Biochemist: How does a small protein cover a patch of leucines, valines and threonines while accommodating the charged arginines around it? That is the problem at this site on 1-acyl-sn-glycerol-3-phosphate acyltransferase from an unclassified Streptomyces.

The target is: MRLSYRLALTTARVVVEGRGPLHVEGSDHIPRSGPTLIVANHDTPLDALVVGVAARRHRQVRFLAKRSLWERPPLGAVLDRLQQIPIERGRESGGLDAAVEALRAGDCVCVFPEGTLSRGRTLRVRSGAARLLGAVPEATLVGCAITGAGALASLRHRPRVRVTFLPHPREPLSVGHEAGARSVEESMRAIRAIAPPTP

The starting minibinder, 76 residues long, is: DDDDDDDAAEDLRLFLEFLVEVLEEHDGSPSAEEKARFIRRVARRYARAQGMTAEVSLEFSPDGRLIDLDVRLTPR

Predicted starting complex, target first:
Amino acid sequence: MRLSYRLALTTARVVVEGRGPLHVEGSDHIPRSGPTLIVANHDTPLDALVVGVAARRHRQVRFLAKRSLWERPPLGAVLDRLQQIPIERGRESGGLDAAVEALRAGDCVCVFPEGTLSRGRTLRVRSGAARLLGAVPEATLVGCAITGAGALASLRHRPRVRVTFLPHPREPLSVGHEAGARSVEESMRAIRAIAPPTP
Amino acid sequence: DDDDDDDAAEDLRLFLEFLVEVLEEHDGSPSAEEKARFIRRVARRYARAQGMTAEVSLEFSPDGRLIDLDVRLTPR
């Protein structure tokens, strides 16, 4: 783990844990090594920080972020220190190659399969996570349900953030890209049963 | 250790600037006073976790946007 990541993680812990408890269940479902794909609900702008802190005792978690965010000076430097993965949205090439390479290197990558903040809406599961599982069929799939993170951005309310990691058993080396899509949809359904979309 | 302290102060400054951007984009954007209290709280708790003391200097525009943030960390 790079020194800059450890320092960034300490800051994230102060933000996530500093005003109220972070309750984590099921983190033992995260393998300590090997390609791992975490799929999570995305209801707040701070969800990535929550996941990173919640999983910290098992894995450094790498997230996908729009490449354009690197052009904003405080964000670009933060994203580099956190070793985040740039992606190109809306491009014909489907800019997931860096995420595939991270998984093939044995890293833990987290994605938000709904593609954007819910803002209280029910969103479709997009194909990106299924494509990653198709490209790296040996990857372990872990669901991550986040509740209560909206209060982290509020300076008036004490947050009660809960994170539940959910295993999703897959046959090793699953055949066919449709099996990956089914696994992601099942995982997201279980996640949304725990964490309905919030405004 | 001194180089690590300078790196830690720079990292904390960058993350605090990032967090303020999140707060300013959120519905019900907080006042300059609320942001200052948040920044100082996070900096002090971070420094305590590292066995350090934090000093924070802040500058806000007349409309409450953060213009400048400086963080210094010194051993306790």
């Amino acid at each position: 783990m790079r020194l800059s990541y450890r320092l960034a993680l300490t800051t994230a812990r102060v933000v996530v844990e500093g005003r109220g408890p972070l309750h984590v269940e099921g983190s033992d479902h995260i393998p300590r090594s090997g390609p791992t794909l975490i799929v999570a609900n995305h209801d707040t702008p701070l969800d990535a920080l929550v996941v990173g802190v919640a999983a910290r005792r098992h894995r450094q978690v790498r997230f996908l972020a729009k490449r354009s965010l690197w052009e904003r000076p405080p964000l670009g430097a933060v994203l580099d220190r956190l070793q985040q993965i740039p992606i190109e949205r809306g491009r014909e090439s489907g800019g997931l190659d860096a995420a595939v390479e991270a998984l093939r290197a044995g890293d833990c990558v987290c994605v938000f399969p709904e593609g954007t903040l819910s803002r209280g809406r029910t969103l479709r599961v997009r194909s990106g996570a299924a494509r990653l599982l198709g490209a790296v069929p040996e990857a372990t799939l872990v669901g991550c349900a986040i509740t209560g993170a909206g209060a982290l951005a509020s300076l008036r309310h004490r947050p009660r953030v809960r994170v539940t990691f959910l295993p999703h058993p897959r046959e090793p080396l699953s055949v066919g890209h449709e099996a990956g899509a089914r696994s992601v949809e099942e995982s997201m359904r279980a996640i949304r049963a725990i964490a309905p979309p919030t405004p | 250790d001194d180089d690590d302290d300078d790196d830690a102060a720079e990292d904390l400054r960058l993350f605090l600037e990032f967090l303020v951007e999140v707060l300013e984009e959120h519905d019900g954007s907080p006042s300059a006073e609320e942001k200052a209290r948040f920044i100082r709280r996070v900096a002090r708790r971070y420094a305590r976790a590292q066995g350090m003391t934090a000093e924070v200097s802040l500058e806000f525009s007349p409309d409450g946007r953060l213009i400048d943030l400086d963080v210094r960390l010194t051993p306790r």

Structural biologist: Every structure and binding outcome here is computed rather than measured. Each candidate is built on the best so far, the working design, and compared with it.

Biochemist: If we introduce leucine in place of Phe15, tyrosine in place of Glu34 and leucine in place of Val42, should the binder improve?

Structural biologist: No, expect a decline. Originally, Phe15 lies against target Ala8, Thr11, Val78 and Leu82, Glu34 pairs with target Arg156, and Val42 meets target Val14. The candidate has no reliable placement, so I can't say which edit hurts. We keep the starting design.

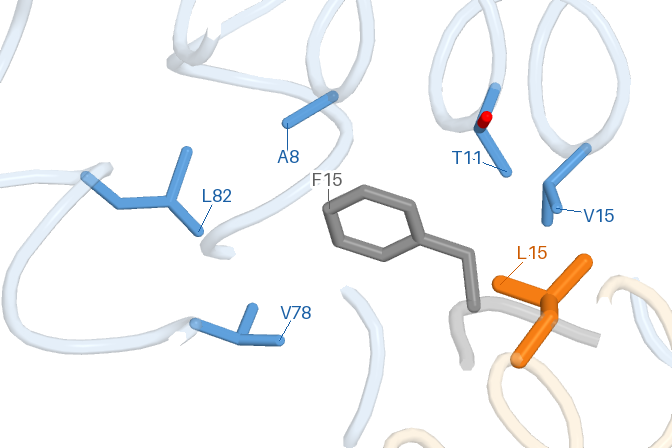
Leucine (orange) in place of binder Phe15 (gray), with target Ala8, Thr11, Val78 and Leu82 in blue. Throughout, dashed lines are the polar contacts of just the one model drawn; some don't hold up in repeat predictions, and the text doesn't count them.

Biochemist: Better, worse or tie: tyrosine in place of Glu17 and leucine in place of Tyr46?

Structural biologist: A predicted tie, so neither stays. Tyr17 rests on target Pro74, which the glutamate only grazes. On the binder's second helix, the smaller Leu46 keeps target Thr10 but loses Thr11.

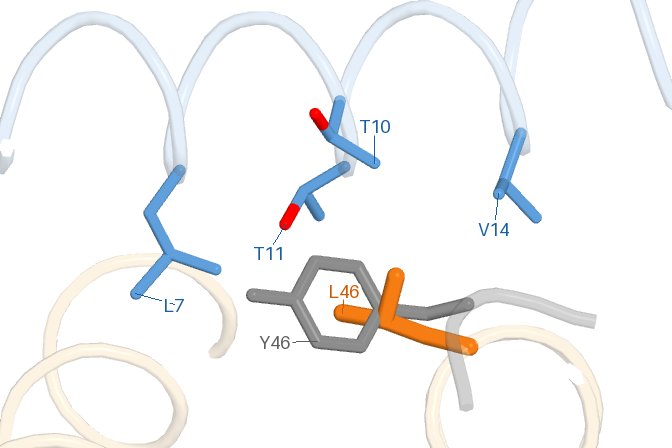
Leucine in place of binder Tyr46, with target Leu7, Thr10, Thr11 and Val14.

Biochemist: What happens to binding with alanine in place of Asp11, glutamate in place of Leu19 and tyrosine in place of Arg45?

Structural biologist: Predicted binding decreases, and we drop all three. In the working design, Asp11 pairs with target Arg81, Leu19 touches target Val15, and Arg45 hydrogen-bonds to the backbone of target Gly18. A carboxylate beside valine could be costly, but without a dependable pose that is only inference.

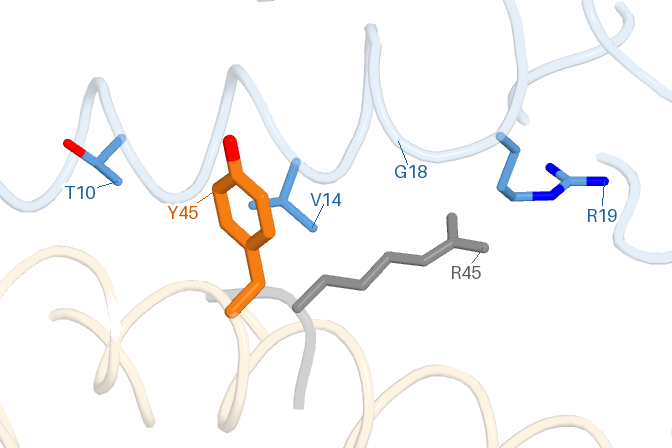
Tyrosine in place of binder Arg45, with target Val14, Gly18 and Arg19.

Biochemist: Do leucine in place of Phe18 and aspartate in place of Glu25 gain affinity?

Structural biologist: No, modelled affinity is about unchanged. Position 18 trades target Leu75 and Val78 for Leu79, while the salt bridge from position 25 moves from target Arg72 to Lys66. Each side chain seems to find a similar partner, and neither edit is kept.

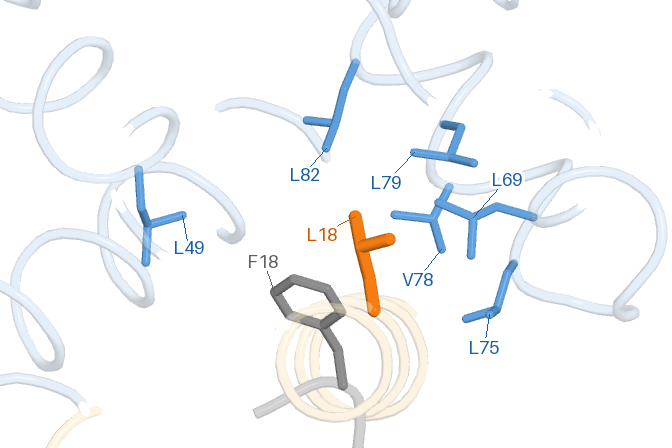
Leucine in place of binder Phe18, with target Leu75, Val78 and Leu79.

Biochemist: If the binder carries valine in place of Ala8, phenylalanine in place of Leu23 and tyrosine in place of Phe38, does binding strengthen?

Structural biologist: No, it is expected to stay about the same. Val8 makes fuller contact with target Leu7, Phe23 reaches target Leu155 as well as Ala153, and Tyr38 meets target Arg19 as well as Leu155. The added contact brings no clear benefit, so the working design stands.

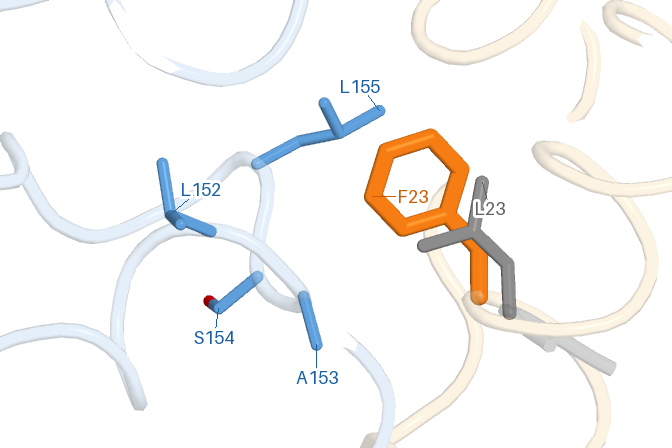
Phenylalanine in place of binder Leu23, with target Ala153 and Leu155.

Biochemist: Should we expect improvement from lysine in place of both Asp11 and Leu12, plus tryptophan in place of Leu23?

Structural biologist: No, a decline is predicted, and we discard them. Lys11 replaces the acidic partner of target Arg81 and might repel it. Leu12 only skims target Thr11, while Leu23 sits against target Ala153, where tryptophan may be too bulky. No trustworthy pose emerges to settle the cause.

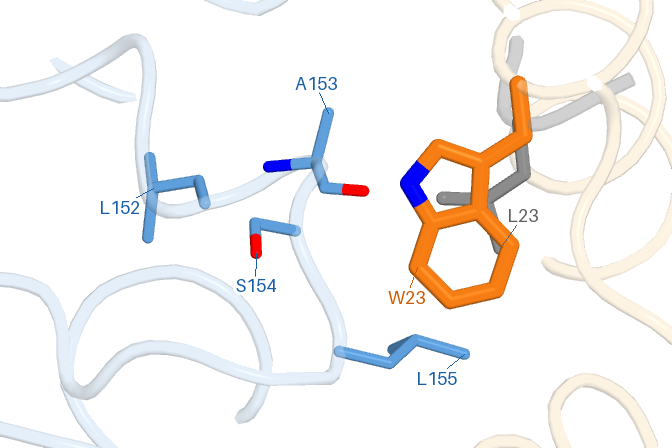
Tryptophan in place of binder Leu23, laid onto the earlier design's pose, with target Ala153 and Leu155.

Biochemist: How would you tag glutamine in place of Leu14, leucine in place of Phe18 and tryptophan in place of Glu25?

Structural biologist: Worse, by prediction, so none is retained. They put at risk Leu14's packing against target Ala77 and Arg81, Phe18's against target Leu75 and Val78, and Glu25's bridge to target Arg72. Leu18 also appears in a tie, which casts suspicion on the other two, but the new arrangement is uncertain.

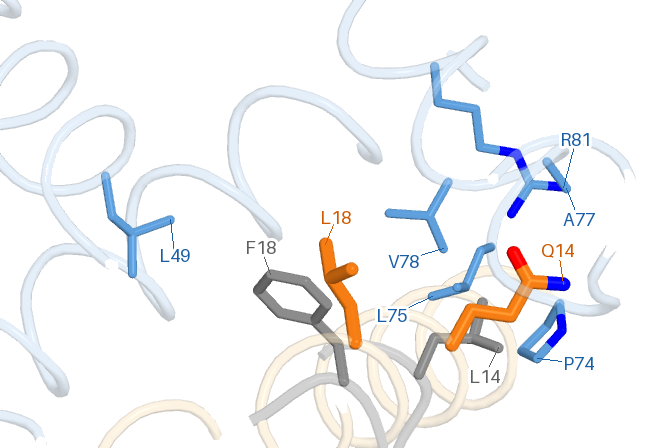
Leucine in place of binder Phe18 and glutamine in place of Leu14, with target Leu75, Ala77, Val78 and Arg81.

Biochemist: Suppose we put valine in place of Leu14, glycine in place of Arg45 and glutamate in place of Gln50. What happens?

Structural biologist: Predicted binding increases greatly, and this becomes the working design. Position 14 shifts from target Ala77 and Arg81 to Pro74 and Val78, a nonpolar surface that may suit compact valine. Gly45 gives up the hydrogen bond to target Gly18, and Glu50, like the glutamine, only brushes target Thr10.

Elsewhere, binder Asp11, Leu12 and Val42 gain target Ser4, Thr11 and Val15 respectively, while binder Phe15 loses target Val78. The helices may be settling differently, and a more negative binder may suit the target's arginines, but no edit can take sole credit.

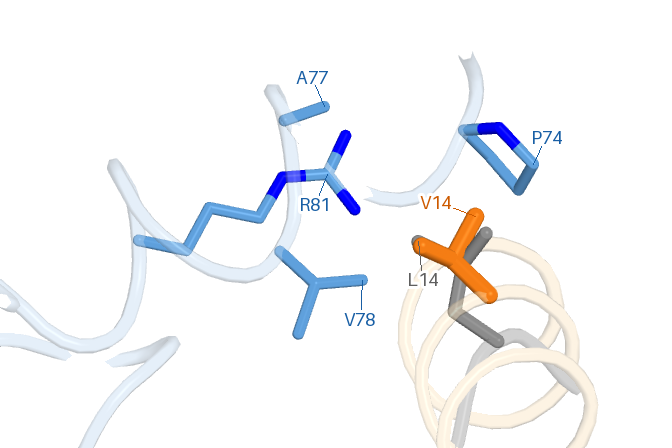
Valine in place of binder Leu14, with target Pro74, Ala77, Val78 and Arg81.

Biochemist: Is there an affinity gain from arginine in place of Asp6 and serine in place of Arg41?

Structural biologist: No, computed affinity falls, so we keep neither. Position 6 has no steady contact either way. Arg41 packs against target Arg19 despite their like charges, whereas serine just grazes target Val14. Other contacts come and go, with binder His26 losing target Pro45 and binder Phe38 losing target Val15. Lost packing may outweigh any relief from repulsion.

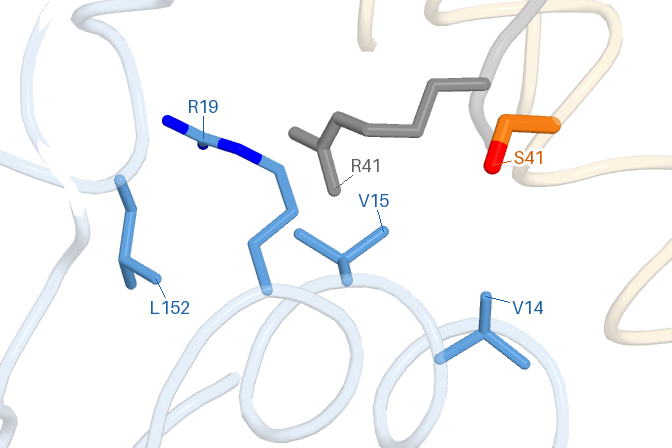
Serine in place of binder Arg41, with target Val14, Val15 and Arg19.

Biochemist: Would binding get stronger with glutamine in place of Glu17 and leucine in place of Glu21?

Structural biologist: No, the prediction is about level. Gln17 loosens contact with target Pro74, while Leu21 exchanges a salt bridge to target Arg72 for packing against Pro74 and Leu75. The trade may be even, and the working design stays.

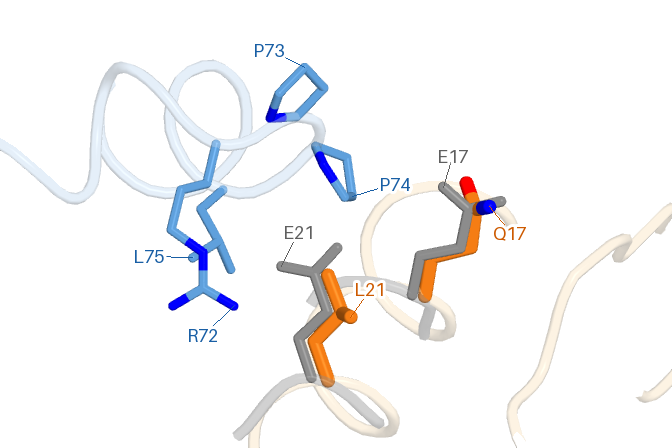
Leucine in place of binder Glu21 and glutamine in place of Glu17, with target Arg72, Pro74 and Leu75.

Biochemist: If we introduce glutamate in place of Asp7, isoleucine in place of Leu23 and phenylalanine in place of Tyr46, should it improve?

Structural biologist: Yes, improvement is expected, and all three carry forward. Ile23 adds target Leu155 to Ala153, and Phe46 adds target Thr11 to Leu7 and Thr10, perhaps fitting more closely without the hydroxyl. Position 7 still lacks a steady partner. Binder Glu50 gains a hydrogen bond to target Thr10, while binder Asp11 loses one to target Ser4.

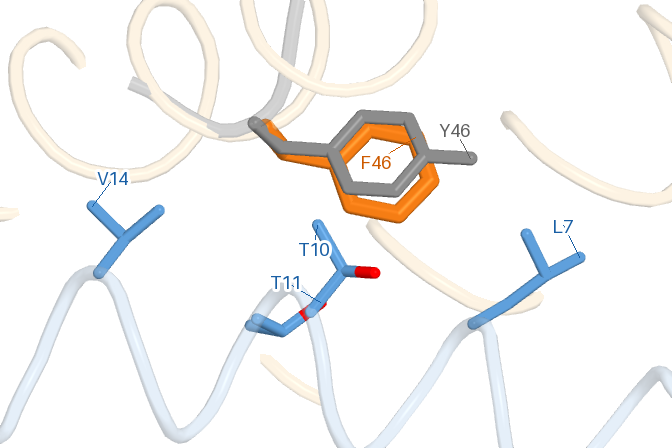
Phenylalanine in place of binder Tyr46, with target Leu7, Thr10 and Thr11.

Biochemist: Better, worse or tie for alanine in place of Asp5 and isoleucine in place of Leu19?

Structural biologist: Better, as modelled, so both stay. Position 5 makes no lasting contact either way. Position 19, by now against target Leu49, switches to target Val15. Binder Glu10 gains a bridge to target Arg81 as binder Glu21 loses its bridge to target Arg72. Isoleucine's branching may fit better, though its effect isn't isolated.

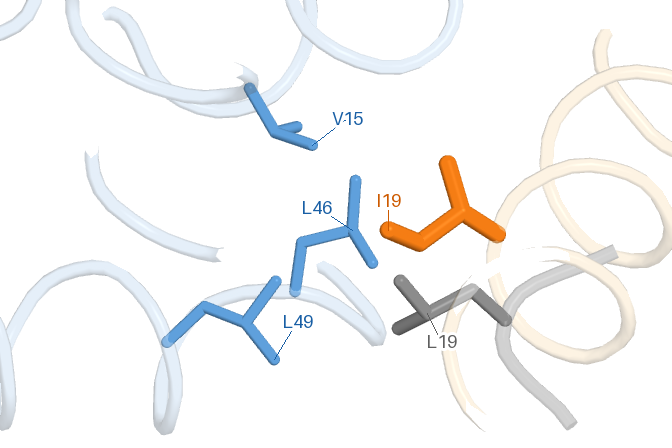
Isoleucine in place of binder Leu19, with target Val15, Leu46 and Leu49.

Biochemist: What does binding do with isoleucine in place of Asp11 and methionine in place of Phe15?

Structural biologist: It is predicted to increase, and both join the working design. Position 11 leaves target Val78 and the Arg81 salt bridge to nestle against target Ser4, Leu7 and Ala8. Position 15 goes from target Thr11, Ala12 and Leu49 to Ala8 and Thr11. Together, a branched hydrophobe and a flexible one may follow this target helix well enough to repay the lost bridge.

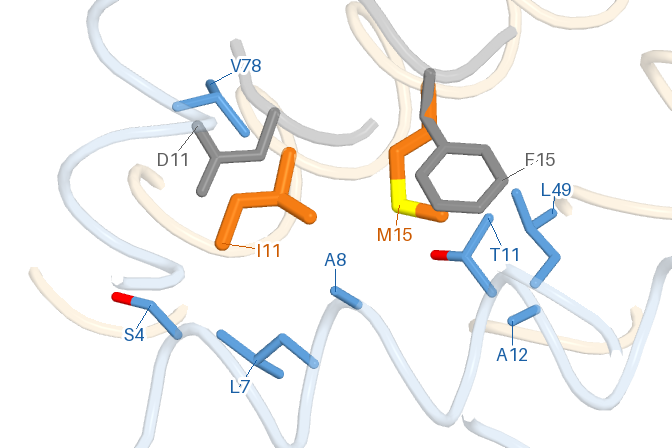
Methionine in place of binder Phe15 and isoleucine in place of Asp11, with target Ser4, Leu7, Ala8 and Thr11.

Biochemist: Do threonine in place of Lys35 and aspartate in place of Gly64 raise affinity?

Structural biologist: No, computed affinity is essentially unchanged, and neither stays. Either side chain at position 35 only skims target Leu155, and loop position 64 has no steady partner, so there is probably little to gain or lose.

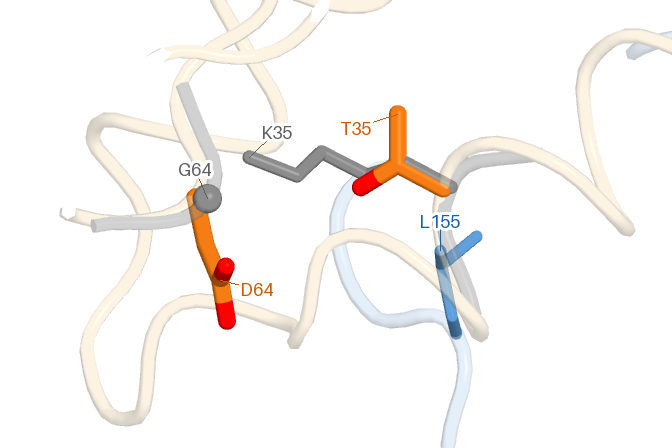
Threonine in place of binder Lys35 and aspartate in place of Gly64, with target Leu155.

Biochemist: If it carries glutamate in place of Asp4 and methionine in place of Glu7, does it bind more strongly?

Structural biologist: No, expect about the same binding. Glu4 keeps target Leu3 and adds a bridge to target Arg6. Met7 spreads over target Leu3, Ser4 and Leu7 but forfeits the hydrogen bond to Ser4. These changes may offset each other, and we leave both out.

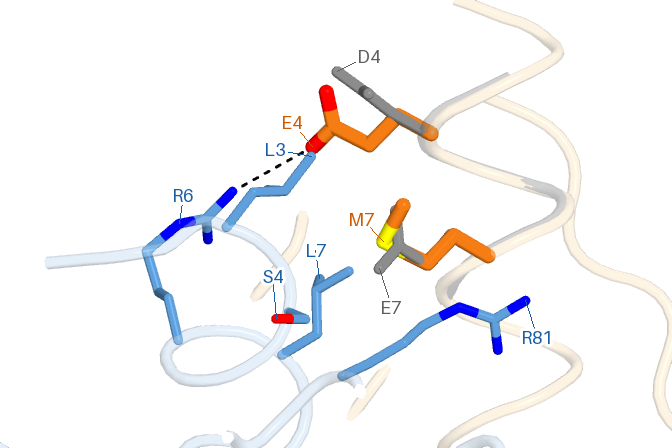
Methionine in place of binder Glu7 and glutamate in place of Asp4, with target Leu3, Ser4, Arg6 and Leu7.

Biochemist: Should valine in place of Ile19 and histidine in place of Phe46 improve it?

Structural biologist: No, expect no meaningful change. The smaller Val19 retains target Val15 but loses Leu46 and Leu49. His46 keeps target Leu7 and Thr10 and replaces packing against Thr11 with hydrogen bonding, which may compensate. Neither is adopted.

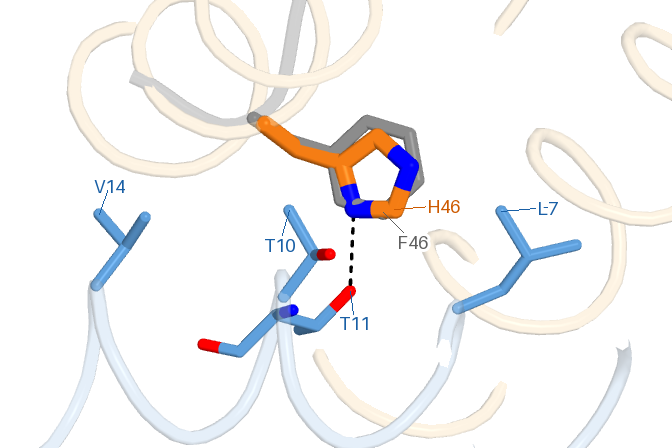
Histidine in place of binder Phe46, with target Leu7, Thr10 and Thr11.

Biochemist: Which tag fits valine in place of Arg13, glutamine in place of Ser29 and valine in place of Lys35?

Structural biologist: A predicted tie, leaving the working design intact. Position 13 loses a faint touch on target Pro74, while positions 29 and 35 still only brush target Arg156 and Leu155 respectively. All three seem peripheral.

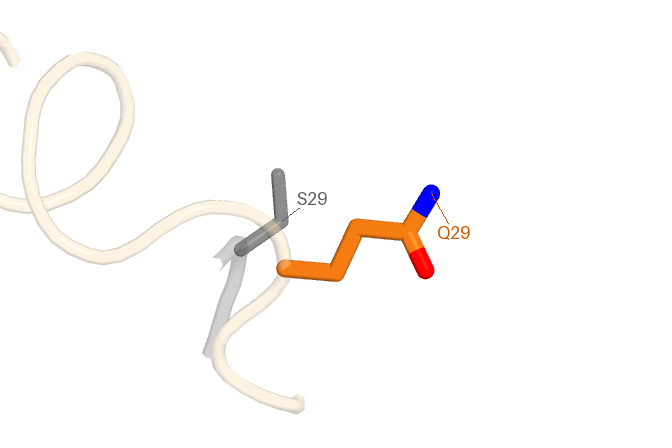
Glutamine in place of binder Ser29, with no target residue near enough to draw.

Biochemist: Which design is best overall?

Structural biologist: The working design that gains Ile11 and Met15. It is predicted to bind far better than the start, with a confidently modelled interface.

Its sequence is: DDDDADEAAEILRVMLEFIVEVIEEHDGSPSAEEKARFIRRVARGFARAEGMTAEVSLEFSPDGRLIDLDVRLTPR

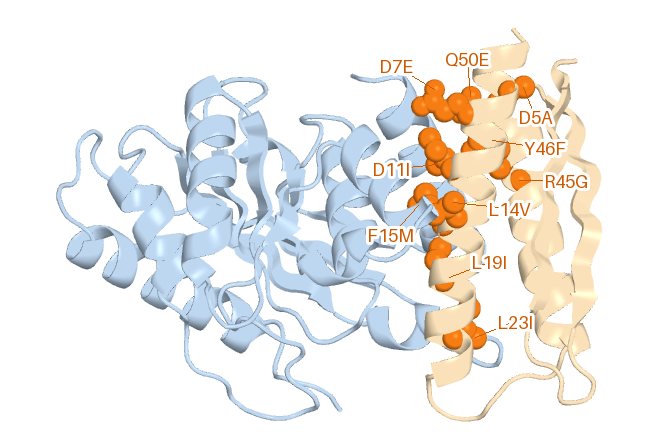
The whole final complex, with the target pale blue, the binder pale orange and side chains that differ from the start as orange spheres.

Biochemist: So what does this target want from a binder?

Structural biologist: The predictions favor a stripe of mostly branched hydrophobes on the binder's first helix. Ile11 and Met15 cover the surface around target Ala8, and Val14 meets target Pro74, Leu75 and Val78. Ile19 and Val22 share target Leu46, and Ile23 reaches target Ala153 and Leu155. On the second helix, nonpolar Phe38, Val42 and Phe46 follow the target helix from Val15 to Leu7.

Around that core, they favor acids, with binder Glu10, Glu21, Glu34 and Glu50 pairing with target Arg81, Arg72, Arg156 and Arg6 respectively. Extra bulk or peripheral edits offer little predicted gain. Since the edits come in groups, the warnings are tentative: avoid charges at binder positions 12 and 19, lysine at 11, glutamine at 14, tryptophan at 23 or 25, and trimming Arg41 to serine just to remove a like charge.